# Side chains at the interface of a Csc2 minibinder

The target is CRISPR-associated protein Csc2 from Chloroflexota: MLTTNFFPTSVPQRPMGHYAHIVILRETDSYALFQTDGELNTARVQAGITNTKFITRITMFKRKQTTPERLIGRELLRRYGLISGESAPEPKERKTDDRGVAIDAAGLAICDYNVDFCKQCPDCISYGFAIGDAGSEKSKVYSDTAYSLTPFDISHEAFTLNAPYEDGTMSRKGEVTSRINEQDHIRPQTLFPAVITIRDLTSPLFLYVLNNILRTRRYGAQTTRTGTMTNHLLGIVLSDGEIFSNLHFTQHLYDKVASTADFDPTQPVDVQVALGAAQSLLPDLIAADHVAVRQLLIGAELAQFIDELSLRTRDEKGIAELLYTALRDSMGYHAAYIQKKGRGK

The starting binder has 92 residues: MYDDIDDEDLEKFLEFMKDLLDDDDDDFDEVKEAVKNLDEDDSELRRKLRNLFRPYLFYLDNPDDDDMEYFLKQRIKGFRKLMLGLYRRRNR

In silico complex, binder last:
């Protein structure tokens, strides 16, 4: 069971060192694109901690990880009537409640993503906001670039786009190759070890963020080219500081997988082998970090915790109550630290 | 949609709304009648009622929560306004 007295009873204004880390292995379930400027993002890094050869790895930027999870959470908030489904109104038609929050006709806070944040909901307080001159709030959910376990060369596949070629565009001699667009896709069963660090959220808000991660299958949910992923939860770590980075997680895992008798560097890694290796590696990685660990939830205890959480979140009353307690805590932060700034006498 | 809210629970909820808003007896009698007369053609308003009834039940289990009470009050103000308007349009 997760230790609830670790979490603060209210979200503090200043950092207080309540680190809750979610350790996962993200698996692509389809051909996926994590791209900027039309190409897969890559980085050249050492393969492992002990295997120091440089290789090219696929990268998944933090925005590609966090935004889909955040948007799934916002959908839940709308479904259960905690924020409005309406767009921000014209300024002269904007009505506010007694705390200065824009509301719709039914009294729900209007929270228009990247246009007009309500600044009080679980999304705004957990993931932060920065819009116009209304101020900003830093995210309490930290995610960093994740690196593919296997090298780029065996983790991608180029597909030819079916662009019409013959349509009178053919007066350009010598440019035939520029008309064939190839786009690199991440192969299915490509693994991205990742740590999501949550700082100084209450237990309800932590569970809200965790639920968003567990519910998210489509990364980049607003695009037609995003693929599905499975987030394999490996552990939850409660500590007073940071743990290992995503890069070091990938490098340590690579070394461990590479030490198996069946390892072939020219072939994909078996997902179950990588999962087993990652699970066995976690206690050693945590022990090497310079933090006090209050709880390391792994294995059968983690599985039991997730099963119990899932029973709550599959039930309409259970998920609604989780969202209401998260809302209570986010509204409390808004009232204490955001509303008072805006209501200066 | 709200077929699962029995008459006793609905009446308790309506009295809770009146008390929370410190509302006028005459105006709130119109609100009560509008709510009780919602039918199958009023599906969106019945959905709004359900989305208000759930946090009310949660609040009953947590009555000392000032932020949840505030949330309910804002939602109840909005819903009252909708129901009062509906009543007056239907009973000119």
């Amino acid at each position: 069971m997760l230790t609830t007295n670790f979490f603060p009873t209210s979200v503090p204004q200043r950092p207080m060192g309540h680190y809750a880390h979610i350790v996962i292995l993200r698996e692509t379930d389809s051909y996926a694109l994590f791209q900027t400027d039309g190409e897969l993002n890559t980085a050249r890094v050492q393969a492992g901690i002990t295997n120091t050869k440089f290789i090219t790895r696929i990268t998944m930027f933090k925005r590609k990880q966090t935004t889909p999870e955040r948007l799934i959470g916002r959908e839940l908030l709308r479904r259960y009537g905690l924020i409005s489904g309406e767009s921000a109104p014209e300024p002269k038609e904007r009505k506010t409640d007694d705390r200065g929050v824009a509301i719709d006709a039914a009294g729900l806070a209007i929270c228009d993503y990247n246009v007009d944040f309500c600044k009080q909901c679980p999304d705004c307080i957990s993931y932060g906001f920065a819009i116009g001159d209304a101020g900003s709030e830093k995210s309490k959910v930290y995610s960093d670039t994740a690196y593919s376990l296997t090298p780029f060369d065996i983790s991608h596949e180029a597909f030819t786009l079916n662009a019409p070629y013959e349509d009178g565009t053919m007066s350009r001699k010598g440019e035939v190759t520029s008309r064939i667009n190839e786009q690199d896709h991440i192969r299915p069963q490509t693994l991205f070890p990742a740590v999501i660090t949550i700082r100084d959220l209450t237990s309800p808000l932590f569970l809200y963020v965790l639920n968003n991660i567990l519910r998210t299958r489509r990364y980049g949910a607003q695009t037609t080219r995003t693929g599905t992923m499975t987030n394999h939860l490996l552990g939850i770590v409660l500590s007073d500081g940071e743990i290992f980075s995503n890069l070091h997680f990938t490098q340590h895992l690579y070394d461990k997988v590479a030490s198996t008798a069946d390892f072939d560097p020219t072939q994909p890694v078996d997902v179950q082998v990588a999962l087993g290796a990652a699970q066995s590696l976690l206690p050693d990685l945590i022990a090497a970090d310079h933090v006090a660990v209050r709880q390391l939830l792994i294995g059968a205890e983690l599985a039991q915790f997730i099963d119990e959480l899932s029973l709550r979140t599959r039930d309409e009353k259970g998920i609604a109550e989780l969202l209401y307690t998260a809302l209570r805590d986010s509204m409390g932060y808004h009232a204490a630290y955001i509303q008072k700034k805006g209501r200066g006498k | 949609m709200y077929d699962d809210i029995d008459d006793e629970d609905l009446e308790k909820f309506l009295e809770f709304m009146k008390d929370l808003l410190d509302d006028d007896d005459d105006d709130f009698d119109e609100v009560k009648e509008a709510v009780k007369n919602l039918d199958e053609d009023d599906s969106e308003l019945r959905r709004k009622l359900r989305n208000l009834f759930r946090p009310y039940l949660f609040y009953l289990d947590n009555p000392d929560d000032d932020d949840m009470e505030y949330f309910l009050k804002q939602r109840i103000k909005g819903f009252r306004k909708l129901m009062l308007g509906l009543y007056r349009r239907r009973n000119r």

The site combines helical target residues, including E316, Y324, R328 and M331, with loops around G81, R99 and L108. The binder faces it mainly with helices 3 and 4. Every structure and binding verdict here is computed, not measured.

## M68I

Does M68I make this a better or a worse predicted binder?

Result: Neither; it stays comparable. In helix 4, methionine only grazes target Y324, while isoleucine rests against target R328. The parent sequence, our best so far, stays.

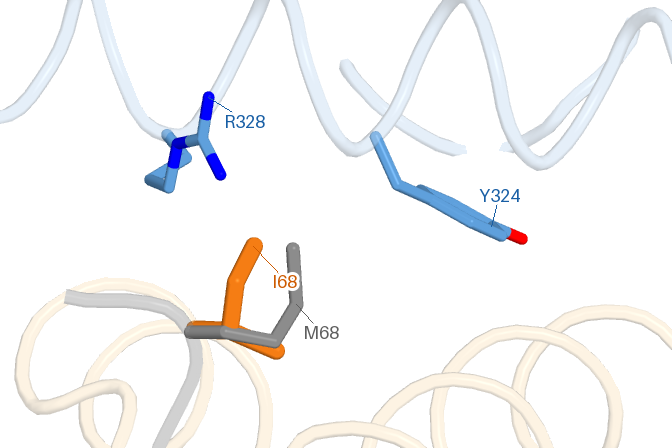
M68I near target Y324 and R328, with the old side chain gray, the new orange and target residues blue. These views use one predicted model apiece and draw its polar contacts as dashes; a bond that most other predictions lack is treated as absent in the text.

## F58I+R75Q

Does F58I+R75Q weaken or strengthen the modelled grip?

Result: It weakens it. In the parent sequence, F58 in helix 3 lies against target E321, Y324 and T325. R75 in helix 4 hydrogen-bonds to the target's G81 backbone and touches its L108. The mutant cannot be placed reliably, and either replacement could be responsible.

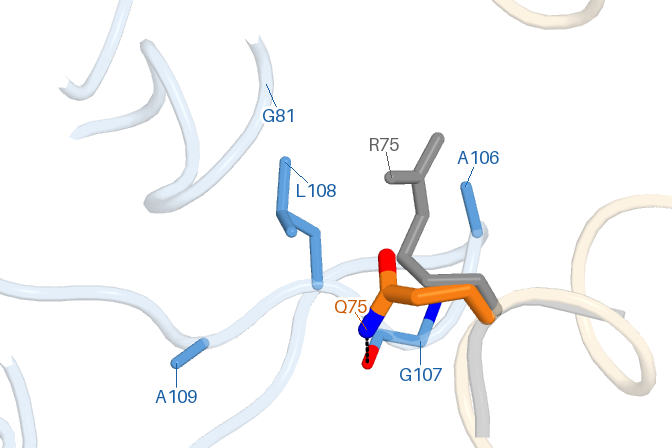
R75Q near target G81, A106, G107 and L108.

## K48E+F71N

What is your estimate: does K48E+F71N strengthen, weaken or preserve predicted binding?

Result: It weakens it, leaving no dependable pose. K48 in helix 3 only brushes target A106, whereas F71 in helix 4 nestles among target L82, L108, L327 and M331. Small, polar asparagine plausibly suits that greasy patch poorly, but the charge reversal may also contribute.

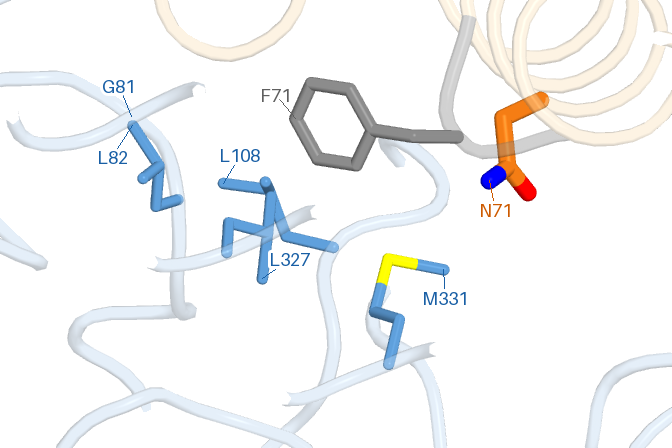
F71N, overlaid on the parent sequence's pose, near target L82, L108, L327 and M331.

## Y70L+R75A

Does Y70L+R75A favour or disfavour computed binding?

Result: It disfavours it, and the pose becomes uncertain. Y70 in helix 4 packs along target D97, D98 and R99, hydrogen-bonding to each. Neither new side chain can replace the hydrogen bonds of Y70 or R75, though their separate costs are unknown.

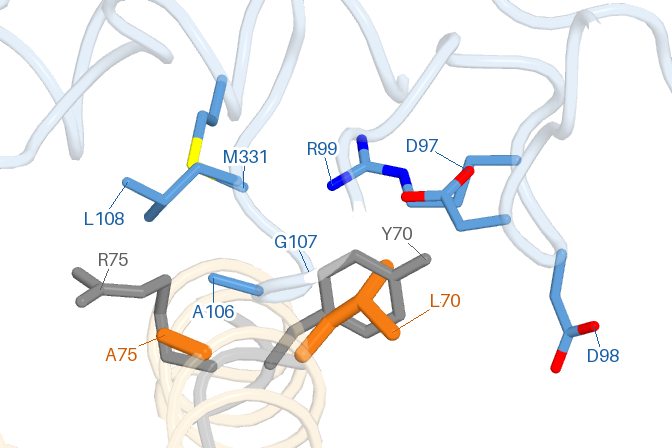
Y70L+R75A near target D97, D98, R99 and L108.

## R75E

Would you expect a better or a worse binder from R75E?

Result: A worse one is predicted, again without a reliable pose. This time position 75 changes alone. Arginine's long, hydrogen-donating side chain probably suits the target backbone at G81 in a way that glutamate, like glutamine and alanine, cannot match.

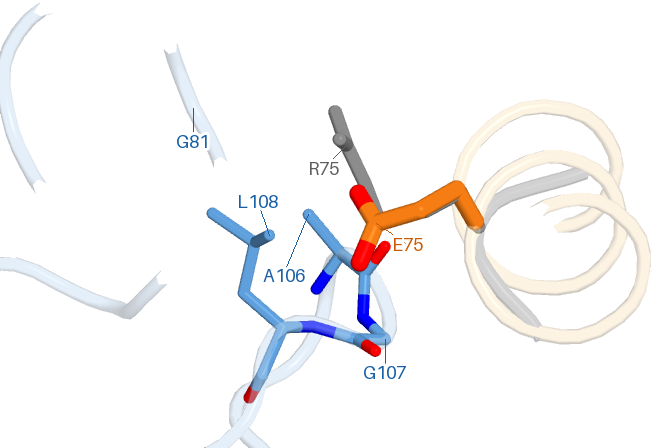
R75E, overlaid on the parent sequence's pose, near target G81, G107 and L108.

## P55I

Does P55I loosen or tighten the predicted grip?

Result: It tightens it greatly. Both residues pack against target Y324, but binder N51 now hydrogen-bonds to the target's R79 backbone and meets its Y80 and G81. Proline disrupts helical hydrogen bonding, so replacing it may let helix 3 seat better. This mutant becomes the parent sequence.

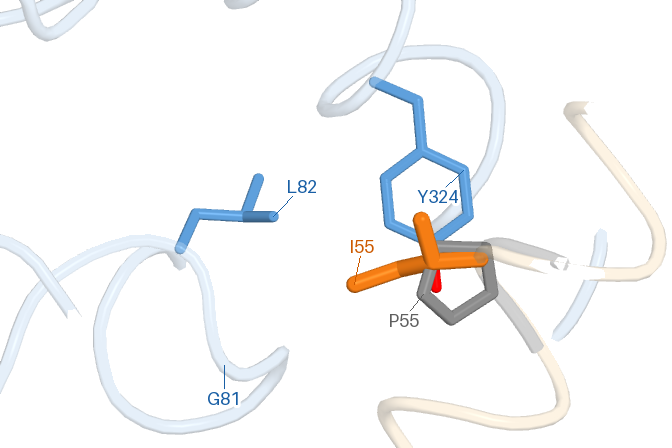
P55I near target G81, L82 and Y324.

## N51Q

Should N51Q strengthen, weaken or preserve modelled binding?

Result: It preserves it, by this estimate. The longer amide keeps the bond to the target's R79 backbone but loses packing on target Y80 and G81. The hydrogen bond may be what counts. N51 stays.

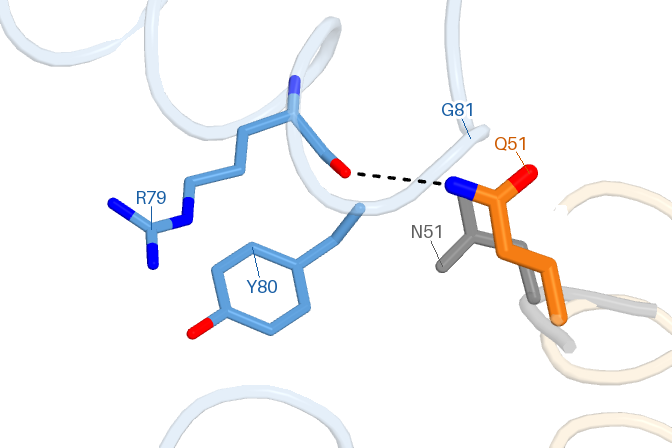
N51Q near target R79, Y80 and G81.

## D67M

Is predicted binding helped or hindered by D67M?

Result: It is helped. Aspartate in helix 4 forms a salt bridge with target R99 and touches target M331. Methionine gives up the bridge but packs against target R99, R328 and M331, probably exploiting the arginines' hydrocarbon stems.

Binder M68 also settles on target Y324, while binder Y70 gains target M331 and loses some contact with target D97 and D98. D67M joins the parent sequence.

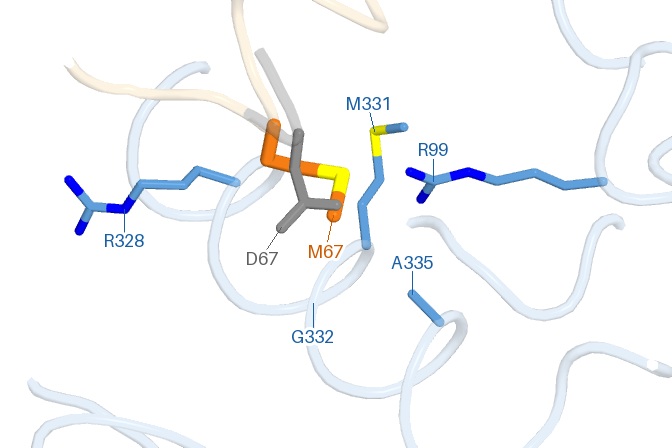
D67M near target R99, R328 and M331.

## D65S

Does D65S yield a better or a worse binder in the model?

Result: Neither. This loop position loses its salt bridge and nearly all contact with target R328, while binder M67 reaches target G332 and A335. The bridge may be dispensable, or the new packing may compensate. D65 stays.

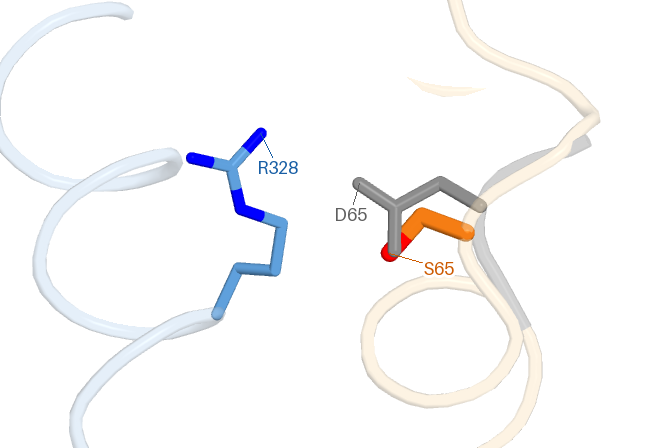
D65S beside target R328.

## D4G+M67I

Does D4G+M67I weaken or strengthen the computed grip?

Result: The grip is essentially unchanged. Position 4, in a loop, has no lasting target contact either way. Isoleucine at 67 keeps target R328 and M331 and trades target R99 for G332, suggesting that more than one hydrophobic shape fits. Neither replacement is kept.

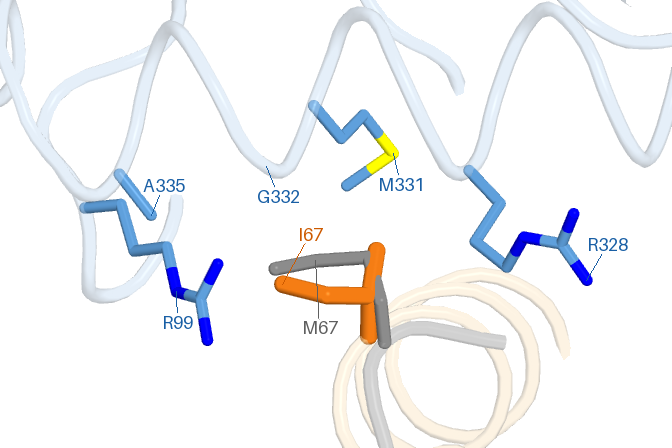
M67I near target R99, R328, M331 and G332.

## R54L+F58Y

Will R54L+F58Y strengthen, weaken or preserve predicted binding?

Result: It strengthens it, by this estimate. In helix 3, R54 forms a salt bridge with target E316 and touches target A320 and Y324; leucine instead packs on target Y80 and E316. Tyrosine at 58 keeps phenylalanine's three partners.

Binder R50 takes over the bridge to E316, binder D61 pairs with target K317, and the binder's I55 backbone hydrogen-bonds to target Y324, although binder Y70 loses its bond to target D97. Helix 3 seems to fit better, but neither replacement can claim the credit alone. Both enter the parent sequence.

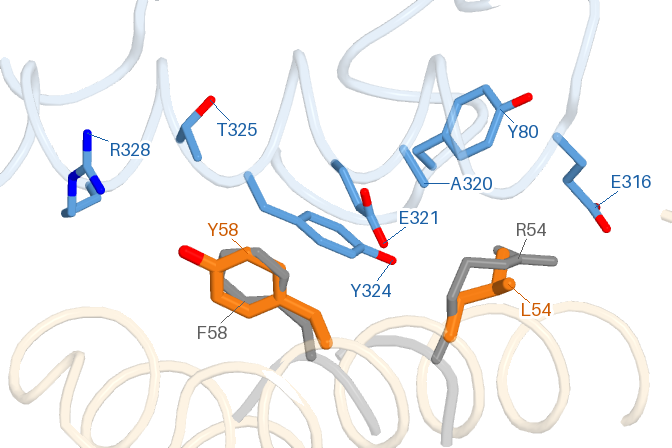
R54L+F58Y near target Y80, E316, E321, Y324 and T325.

## I55M+L82V

Does I55M+L82V favour or disfavour modelled binding?

Result: Neither, it seems. Methionine retains both the packing and the backbone bond to target Y324. Shortening the binder's own L82, in helix 4, loses a seemingly minor contact with target A106. The parent sequence stands.

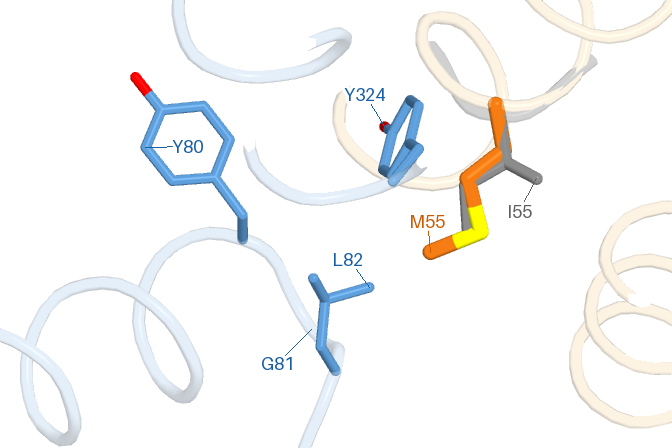
I55M near target Y80, G81 and Y324.

## M17S+N51Q

Is the predicted binder better or worse with M17S+N51Q?

Result: It stays comparable. Neither residue at 17, in helix 1, touches the target steadily. Glutamine at 51 adds a bond to the target's R78 backbone and contact with its G81, but binder Y70 loses a bond to target D98, and binder R75 shifts from target G107 to G81. These changes may cancel, and neither replacement is kept.

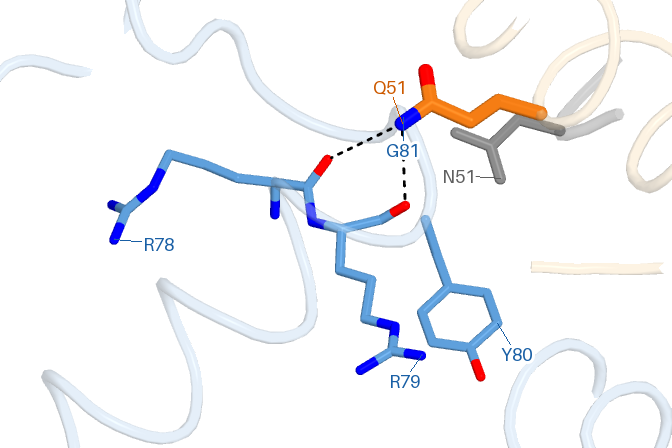
N51Q near target R78, R79, Y80 and G81.

## M68I

On the present parent sequence, does M68I weaken or strengthen the predicted grip?

Result: It weakens it. M68 now packs against target Y324, L327 and R328, and the shorter, branched isoleucine misses L327. The earlier tolerance probably reflects how little methionine touched in the starting design. M68 stays.

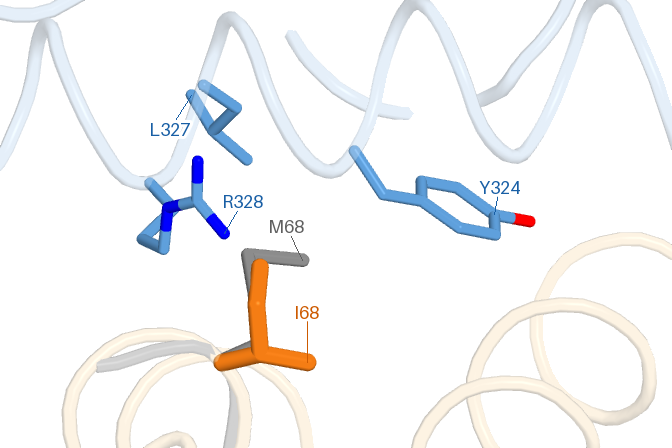
M68I near target Y324, L327 and R328.

## N51Q

Does N51Q alone now strengthen, weaken or preserve computed binding?

Result: It preserves it. Glutamine keeps target R79 and Y80 and adds G81, while binder Y70 and R75 exchange hydrogen-bond partners. Either amide appears to serve, and N51 stays.

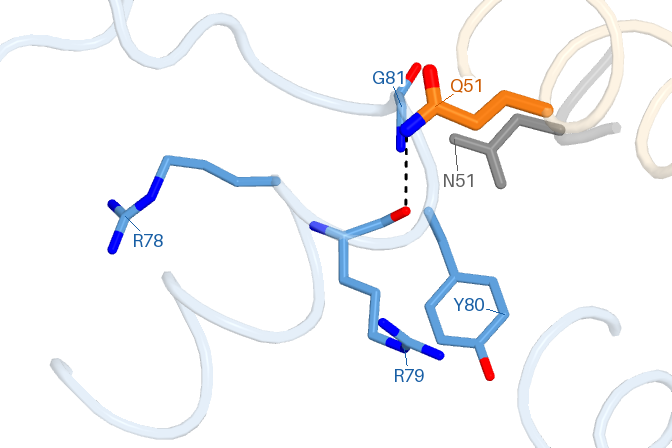
N51Q near target R79, Y80 and G81.

## R54L+P55I+F58Y+D67M

The best design carries these four replacements and is predicted to bind far better than the start: MYDDIDDEDLEKFLEFMKDLLDDDDDDFDEVKEAVKNLDEDDSELRRKLRNLFLIYLYYLDNPDDDMMEYFLKQRIKGFRKLMLGLYRRRNR

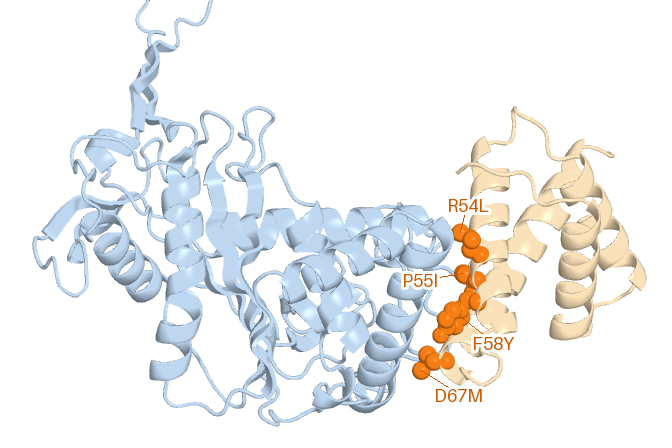
The final complex, with the target pale blue, the binder pale orange and the replaced side chains as orange spheres.

## What this target wants

On helix 3, the predictions favor isoleucine or methionine at 55 against target Y324, and leucine at 54 together with tyrosine at 58. Either amide at 51 reaches the target's R79 backbone, while binder R50 and D61 pair with target E316 and K317.

On helix 4, they favor a hydrophobic residue at 67 and methionine at 68, against the target helix bearing R328. They favor keeping arginine at 75 for the target backbone and, on evidence from paired replacements only, Y70 for the loop at target R99 and F71 for the hydrophobic patch.

The predictions argue against proline at 55, acidic residues at 67 or 75, and isoleucine at 68 once methionine is well packed. Trading the salt bridge at 67 for packing improves predicted binding, so a charged target residue need not call for a charged partner.